Client: Which surface does this minibinder cover on its target, Protein S100 from Percomorphaceae?
Target sequence: MKKVSTLTNAMVSLTEVFHKYSGKEGDKNKLSKGELKALFKAELGDMLNDPKDPAAVDKFMKELDVNKDGEVDFEEFSILFAALTMSCNEFFETKGK
Starting binder: SMRAMIEREIHRLKIATNADRGFVKGLESLGKPENEDLIAATKRVIAMLERRLREAQEALANN

Folding the sequences together gives this model.
Amino acid sequence: MKKVSTLTNAMVSLTEVFHKYSGKEGDKNKLSKGELKALFKAELGDMLNDPKDPAAVDKFMKELDVNKDGEVDFEEFSILFAALTMSCNEFFETKGK
Amino acid sequence: SMRAMIEREIHRLKIATNADRGFVKGLESLGKPENEDLIAATKRVIAMLERRLREAQEALANN
């Protein structure tokens, strides 16, 4: 069986990660504040987690918590992910110059 | 409607801006020199997003 393309796999992986954490409690199709934090600790740990200093994720979450309702649907999660990816791309383009 | 479209754009821009501000705060907390260029790049994206947010807010006020 042929493997899916890299881009298709990225799209499916993003969707699966969202539902892995949103499906644990409360509204199964939205991420609570706690579920979002768990997602970032587990899935962005390479970038934002230091075993000696776990405060980076808390600092990240603090800026996100300006939203009143505290829950994130998939559309909002996708926008958040795109913003981080845009910053990575800006870094990539600047470094390559 | 035009007003509804502008309000949706403002909502998206706020989410994106807050995400990148949080990313900067997280990276700065780690204090790793290898993240300095990424922090600078992220701040450039924040500046662009904030400019678009101001433009959208002005458009809303005029409609």
């Amino acid at each position: 069986m042929k493997k899916v393309s890299t881009l298709t796999n990225a799209m499916v992986s993003l969707t699966e990660v969202f539902h892995k954490y949103s499906g644990k409690e409360g509204d199964k199709n939205k991420l609570s504040k706690g579920e979002l934090k768990a997602l970032f600790k587990a899935e962005l740990g390479d970038m934002l987690n230091d075993p000696k200093d776990p405060a980076a994720v808390d600092k990240f979450m603090k800026e996100l918590d300006v939203n009143k309702d505290g829950e994130v649907d998939f559309e909002e999660f996708s926008i958040l992910f795109a913003a981080l990816t845009m910053s990575c791309n800006e870094f990539f383009e600047t470094k390559g110059k | 409607s035009m007003r509804a479209m502008i309000e949706r754009e403002i909502h998206r821009l706020k989410i994106a801006t807050n995400a990148d501000r949080g990313f900067v705060k997280g990276l700065e907390s780690l204090g790793k020199p290898e993240n300095e260029d990424l922090i600078a790049a992220t701040k450039r994206v924040i500046a662009m997003l904030e400019r678009r947010l101001r433009e959208a807010q002005e458009a809303l006020a005029n409609n």

Consultant: A largely helical patch. The binder's first helix lies across target Met47, Leu48, Ile79, Leu80 and Leu84, and its second runs past target Met86, Glu90 and Phe91. Every structure and effect here is predicted, with no binding measurements behind it.

Client: The first step mutates the binder's aspartate 20 to asparagine and leucine 30 to isoleucine. What happens?

Consultant: The pair is predicted to be tolerated. Asn20 keeps the hydrogen bond to target Ser87, and Ile30 touches target Leu48 and Ala56 as leucine does. The start remains the working design.

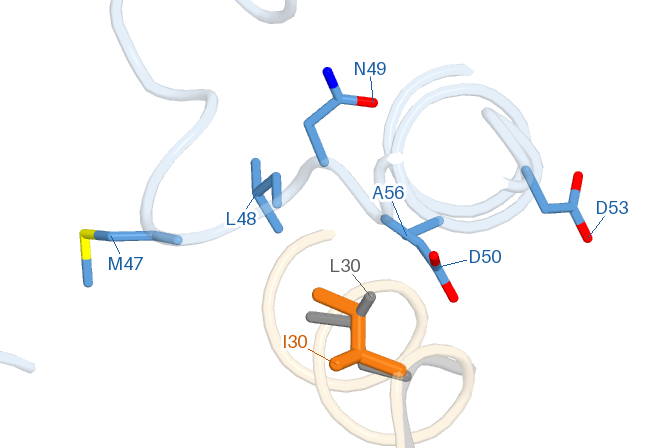
Leucine 30 to isoleucine (old side chain gray, new orange) beside target Leu48 and Ala56 (blue). Dashes in these pictures mark polar contacts in a single prediction; the text follows the consensus of the predictions, so the two can differ.

Client: What about alanine 19 to isoleucine, leucine 27 to tyrosine and arginine 44 to tyrosine?

Consultant: Predicted binding is greatly reduced, and no reliable pose emerges. Added bulk near target Leu80 and Leu48 could contribute, as could removing the arginine that pairs with target Glu90.

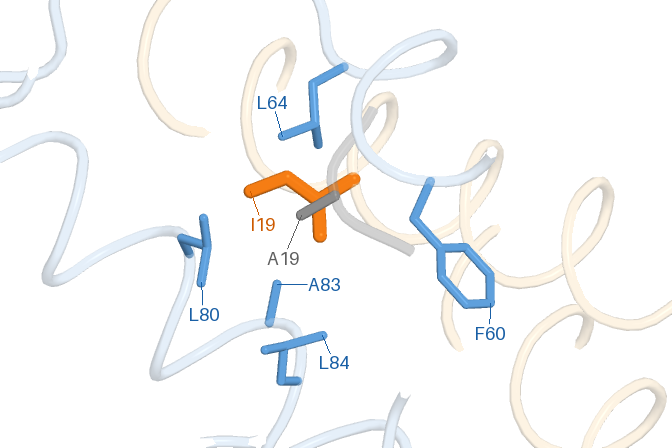
Alanine 19 to isoleucine, with target Phe60, Leu80 and Leu84.

Client: And leucine 30 to isoleucine, aspartate 37 to glutamate and leucine 38 to methionine?

Consultant: This is superior by the score and becomes the working design. Ile30 adds contact with target Asp50 and a backbone hydrogen bond to Asp53. Glu37 stays on target Phe91, while flexible Met38 reaches Cys88 as well. The longer reach may help, though no mutation is isolated.

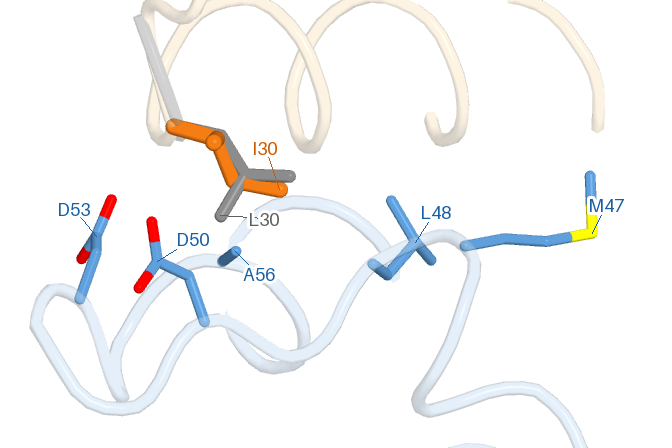
Leucine 30 to isoleucine, with target Leu48, Asp50, Asp53 and Ala56.

Client: Glycine 22 to asparagine, methionine 38 to phenylalanine and arginine 44 to serine?

Consultant: They are predicted to be severely damaging. The binder shifts: Asn22 meets target Leu64 and Asp65, and Phe38 leaves target Phe91 for Met47 and Leu84. Ser44 cannot keep the salt bridge to target Glu90. The new contacts apparently fail to compensate.

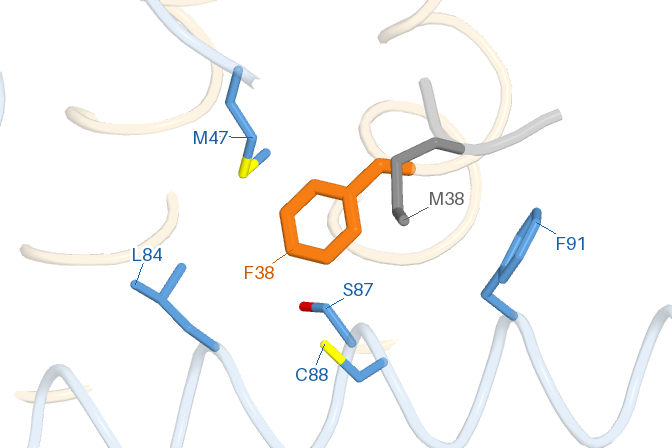
Methionine 38 to phenylalanine, with target Met47, Leu84 and Phe91.

Client: How do aspartate 20 to glutamate and phenylalanine 23 to methionine fare?

Consultant: They are inferior by the score. Glu20 preserves the bond to target Ser87, but Met23 retains only target Leu84, losing Met47, Leu48 and Phe60. Thinner hydrophobic packing is a plausible cause.

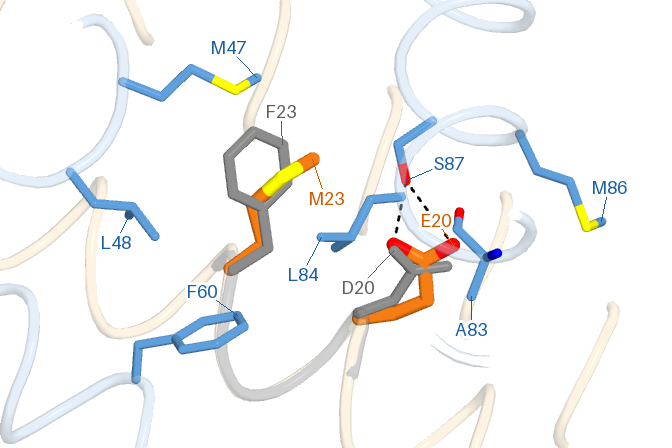
Phenylalanine 23 to methionine and aspartate 20 to glutamate, with target Met47, Leu84 and Ser87.

Client: Phenylalanine 23 to tyrosine, with glutamate 37 to aspartate?

Consultant: Predicted binding is essentially unchanged, so the working design stands. Tyr23 keeps the ring's contacts and adds a hydrogen bond to the backbone of target Met47, without evident benefit. Either acid at 37 rests against target Phe91.

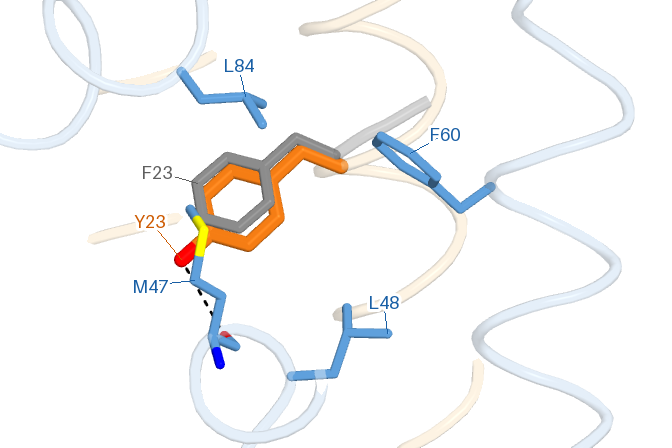
Phenylalanine 23 to tyrosine, with target Met47, Leu48, Phe60 and Leu84.

Client: What of alanine 19 to aspartate and glutamate 37 to proline?

Consultant: These are far inferior by the score. Both keep their neighbours, but Asp19 puts charge against hydrophobic target Leu80, and proline may strain the second helix. Hydrogen bonds to target Glu76 and Ser87 also vanish.

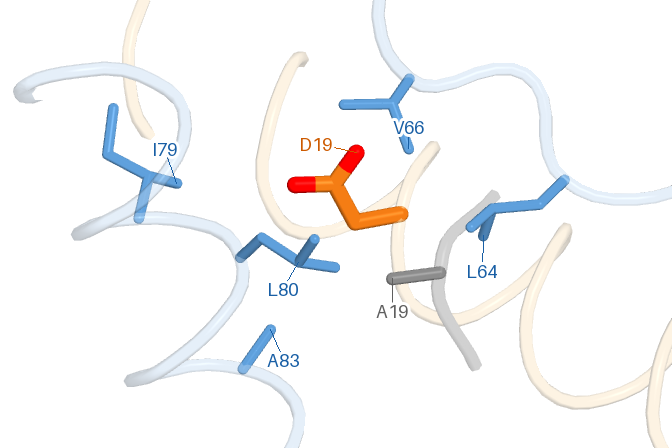
Alanine 19 to aspartate, with target Leu64, Leu80 and Ala83.

Client: Arginine 12 to methionine and alanine 19 to isoleucine?

Consultant: Predicted binding is sharply reduced. Met12 still lies on target Ile79, and Ile19 extends beyond target Leu80 to Phe60, Leu64, Ala83 and Leu84. Yet binder His11 loses target Glu76 and binder Phe23 loses target Phe60, suggesting that isoleucine crowds the site.

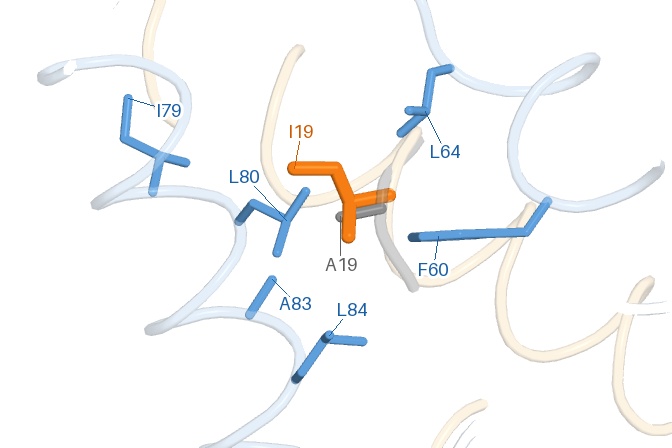
Alanine 19 to isoleucine, with target Phe60, Leu64, Leu80 and Leu84.

Client: Suppose we change aspartate 20 to lysine and alanine 41 to valine?

Consultant: That is predicted to be highly damaging. Lys20 keeps target Ser87 and gains a salt bridge to Glu90, but Val41 trades target Phe91 for Thr94. Branched valine may fit poorly between the helices.

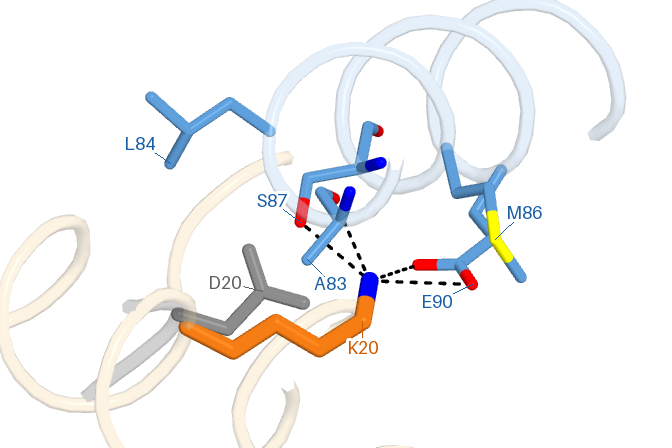
Aspartate 20 to lysine, with target Ala83, Ser87 and Glu90.

Client: Glycine 26 to alanine and isoleucine 30 to leucine?

Consultant: The combination is predicted to be tolerated, but is not kept. Ala26 settles against target Ala56, which glycine only grazes, while Leu30 gives up target Leu48 and Asp53. Gain and loss may cancel.

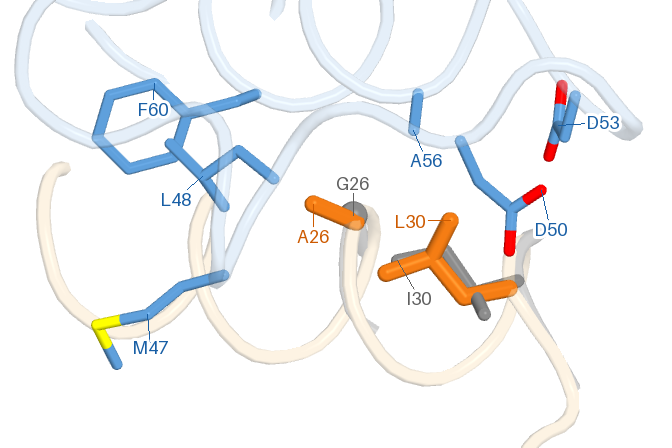
Isoleucine 30 to leucine and glycine 26 to alanine, with target Leu48, Asp53 and Ala56.

Client: Phenylalanine 23 to histidine, lysine 25 to tyrosine and alanine 41 to valine?

Consultant: The variant is far inferior by the score, with no dependable placement. Polar histidine may suit the hydrophobic patch around target Leu84 poorly, and tyrosine removes a positive charge beside target Glu63. Val41 is again a suspect.

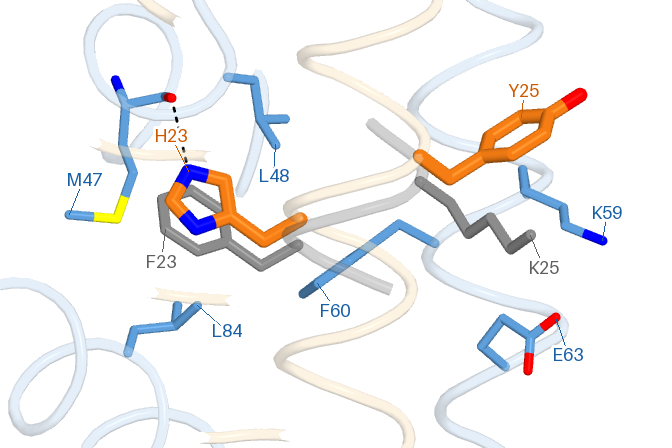
Phenylalanine 23 to histidine and lysine 25 to tyrosine, with target Met47, Glu63 and Leu84.

Client: How about histidine 11 to tyrosine, aspartate 20 to leucine and leucine 27 to asparagine?

Consultant: Predicted binding is much reduced. Tyr11 still bonds to target Glu76, but Leu20 cannot bond to target Ser87, and Asn27 no longer packs against target Leu48. Either loss could matter.

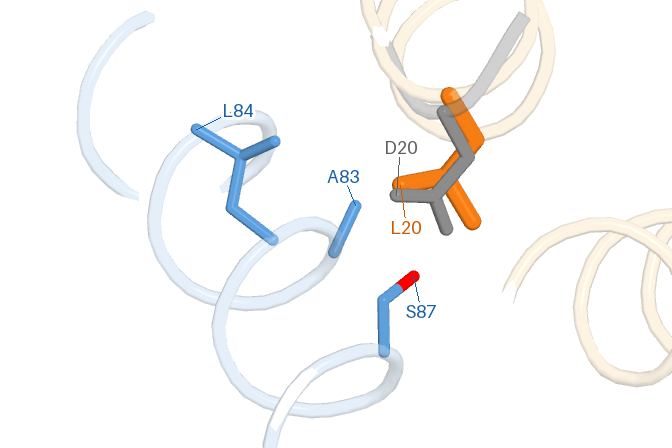
Aspartate 20 to leucine, with target Ala83, Leu84 and Ser87.

Client: Alanine 16 to methionine and isoleucine 46 to threonine?

Consultant: This step is predicted to be advantageous, giving a new working design. Alanine scarcely reaches target Ile79 and Ala83, whereas Met16 covers both and Met86 too. Position 46 has no lasting target contact either way, so the added hydrophobic packing is the likelier explanation.

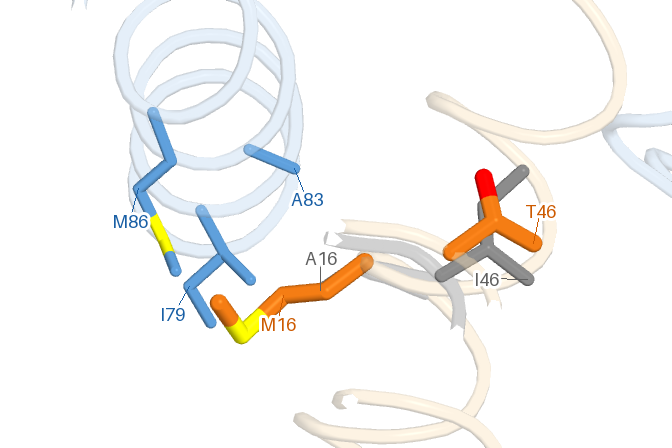
Alanine 16 to methionine and isoleucine 46 to threonine, with target Ile79, Ala83 and Met86.

Client: Aspartate 20 to serine, leucine 27 to phenylalanine and glutamate 37 to methionine?

Consultant: The set is predicted to be very damaging and yields no trustworthy pose. It replaces the residues bonding to target Ser87 and the Gly96 backbone, and adds bulk near Met47, but the cause is unresolved.

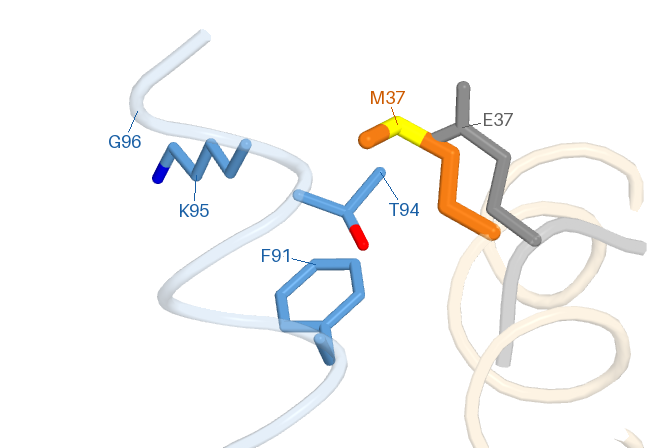
Glutamate 37 to methionine, with target Phe91, Thr94 and Gly96.

Client: And aspartate 20 to threonine with arginine 44 to asparagine?

Consultant: Predicted binding is reduced. Thr20 loses the bond to target Ser87. Asn44 hydrogen-bonds to target Glu90 but forfeits the salt bridge and the bond to Thr94, probably for want of charge and length.

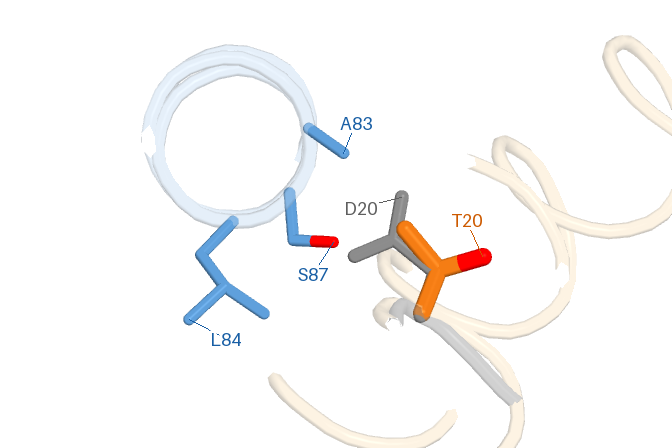
Aspartate 20 to threonine, with target Ala83, Leu84 and Ser87.

Client: Phenylalanine 23 to leucine and glycine 26 to alanine?

Consultant: Predicted binding is improved, and this becomes the working design. Leu23 holds target Met47 and Leu84 while releasing Leu48, and Ala26 meets target Ala56. Alanine may also steady the helix, but its earlier pairing brought no gain, and the contacts do not fully explain this one.

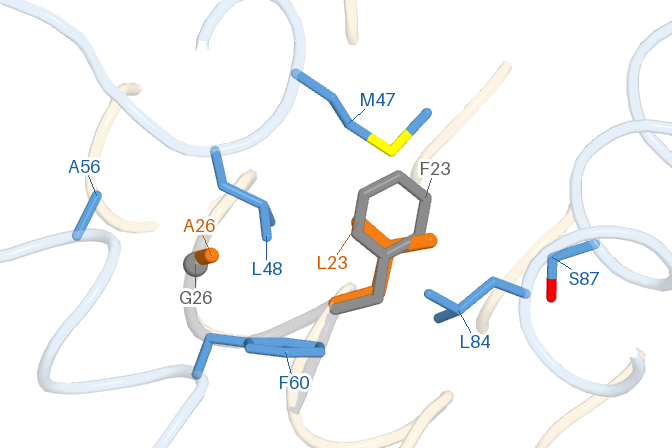
Phenylalanine 23 to leucine and glycine 26 to alanine, with target Met47, Ala56 and Leu84.

Client: Arginine 12 to lysine, aspartate 20 to asparagine and lysine 32 to arginine?

Consultant: These conservative mutations are predicted to be tolerated, leaving the working design in place. Lys12 stays on target Ile79, Asn20 bonds to target Ser87, and Arg32 preserves the salt bridge to target Asp50.

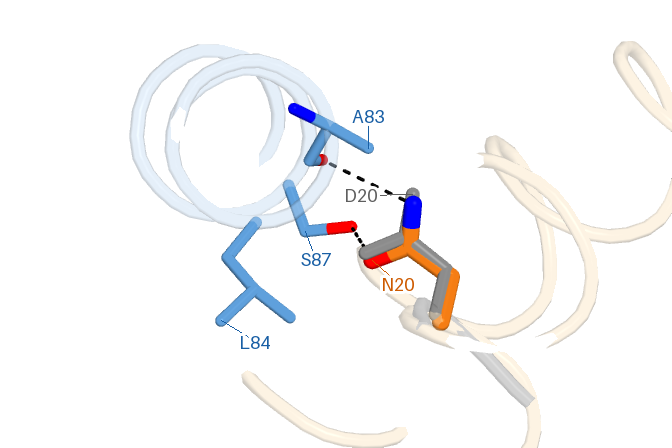
Aspartate 20 to asparagine, with target Ala83, Leu84 and Ser87.

Client: Alanine 19 to tyrosine, glycine 22 to arginine and alanine 41 to arginine?

Consultant: The result is far inferior by the score, with no convincing pose. Large side chains replace small ones facing target Leu80, Phe60 and Phe91, so crowding seems likely.

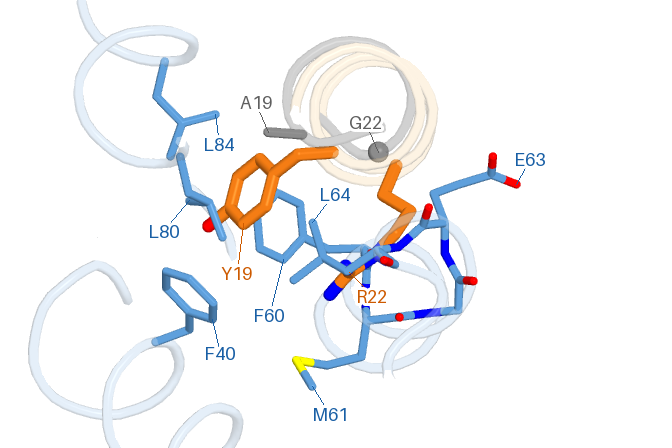
Alanine 19 to tyrosine and glycine 22 to arginine, laid onto the earlier design's pose, with target Phe60, Leu64 and Leu80.

Client: Which design is best overall?

Consultant: The one carrying Met16, Leu23, Ala26, Ile30, Glu37, Met38 and Thr46. It is far superior to the start by the score, with a confidently predicted interface.
Final binder: SMRAMIEREIHRLKIMTNADRGLVKALESIGKPENEEMIAATKRVTAMLERRLREAQEALANN

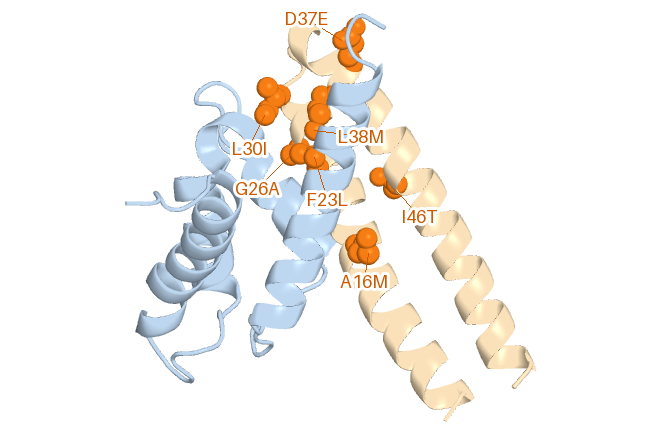
The final complex, with the target pale blue, the binder pale orange and side chains that differ from the start as orange spheres.

Client: So what does this target want from a binder?

Consultant: The predictions favor hydrophobic side chains of moderate size: methionine at 16 over target Ile79, Ala83 and Met86, leucine at 23 against target Met47 and Leu84, and methionine at 38 beside target Cys88 and Phe91. Ala26 and Ile30 cover target Ala56. Among polar contacts, they favor aspartate or asparagine at 20 for target Ser87, arginine at 44 for target Glu90 and Thr94, and a positive charge at 32 for target Asp50.

They disfavor enlarging binder positions 19, 22 and 41, placing charge against target Leu80, and putting proline in the second helix. Because the mutations come in groups, each single-position preference remains an inference.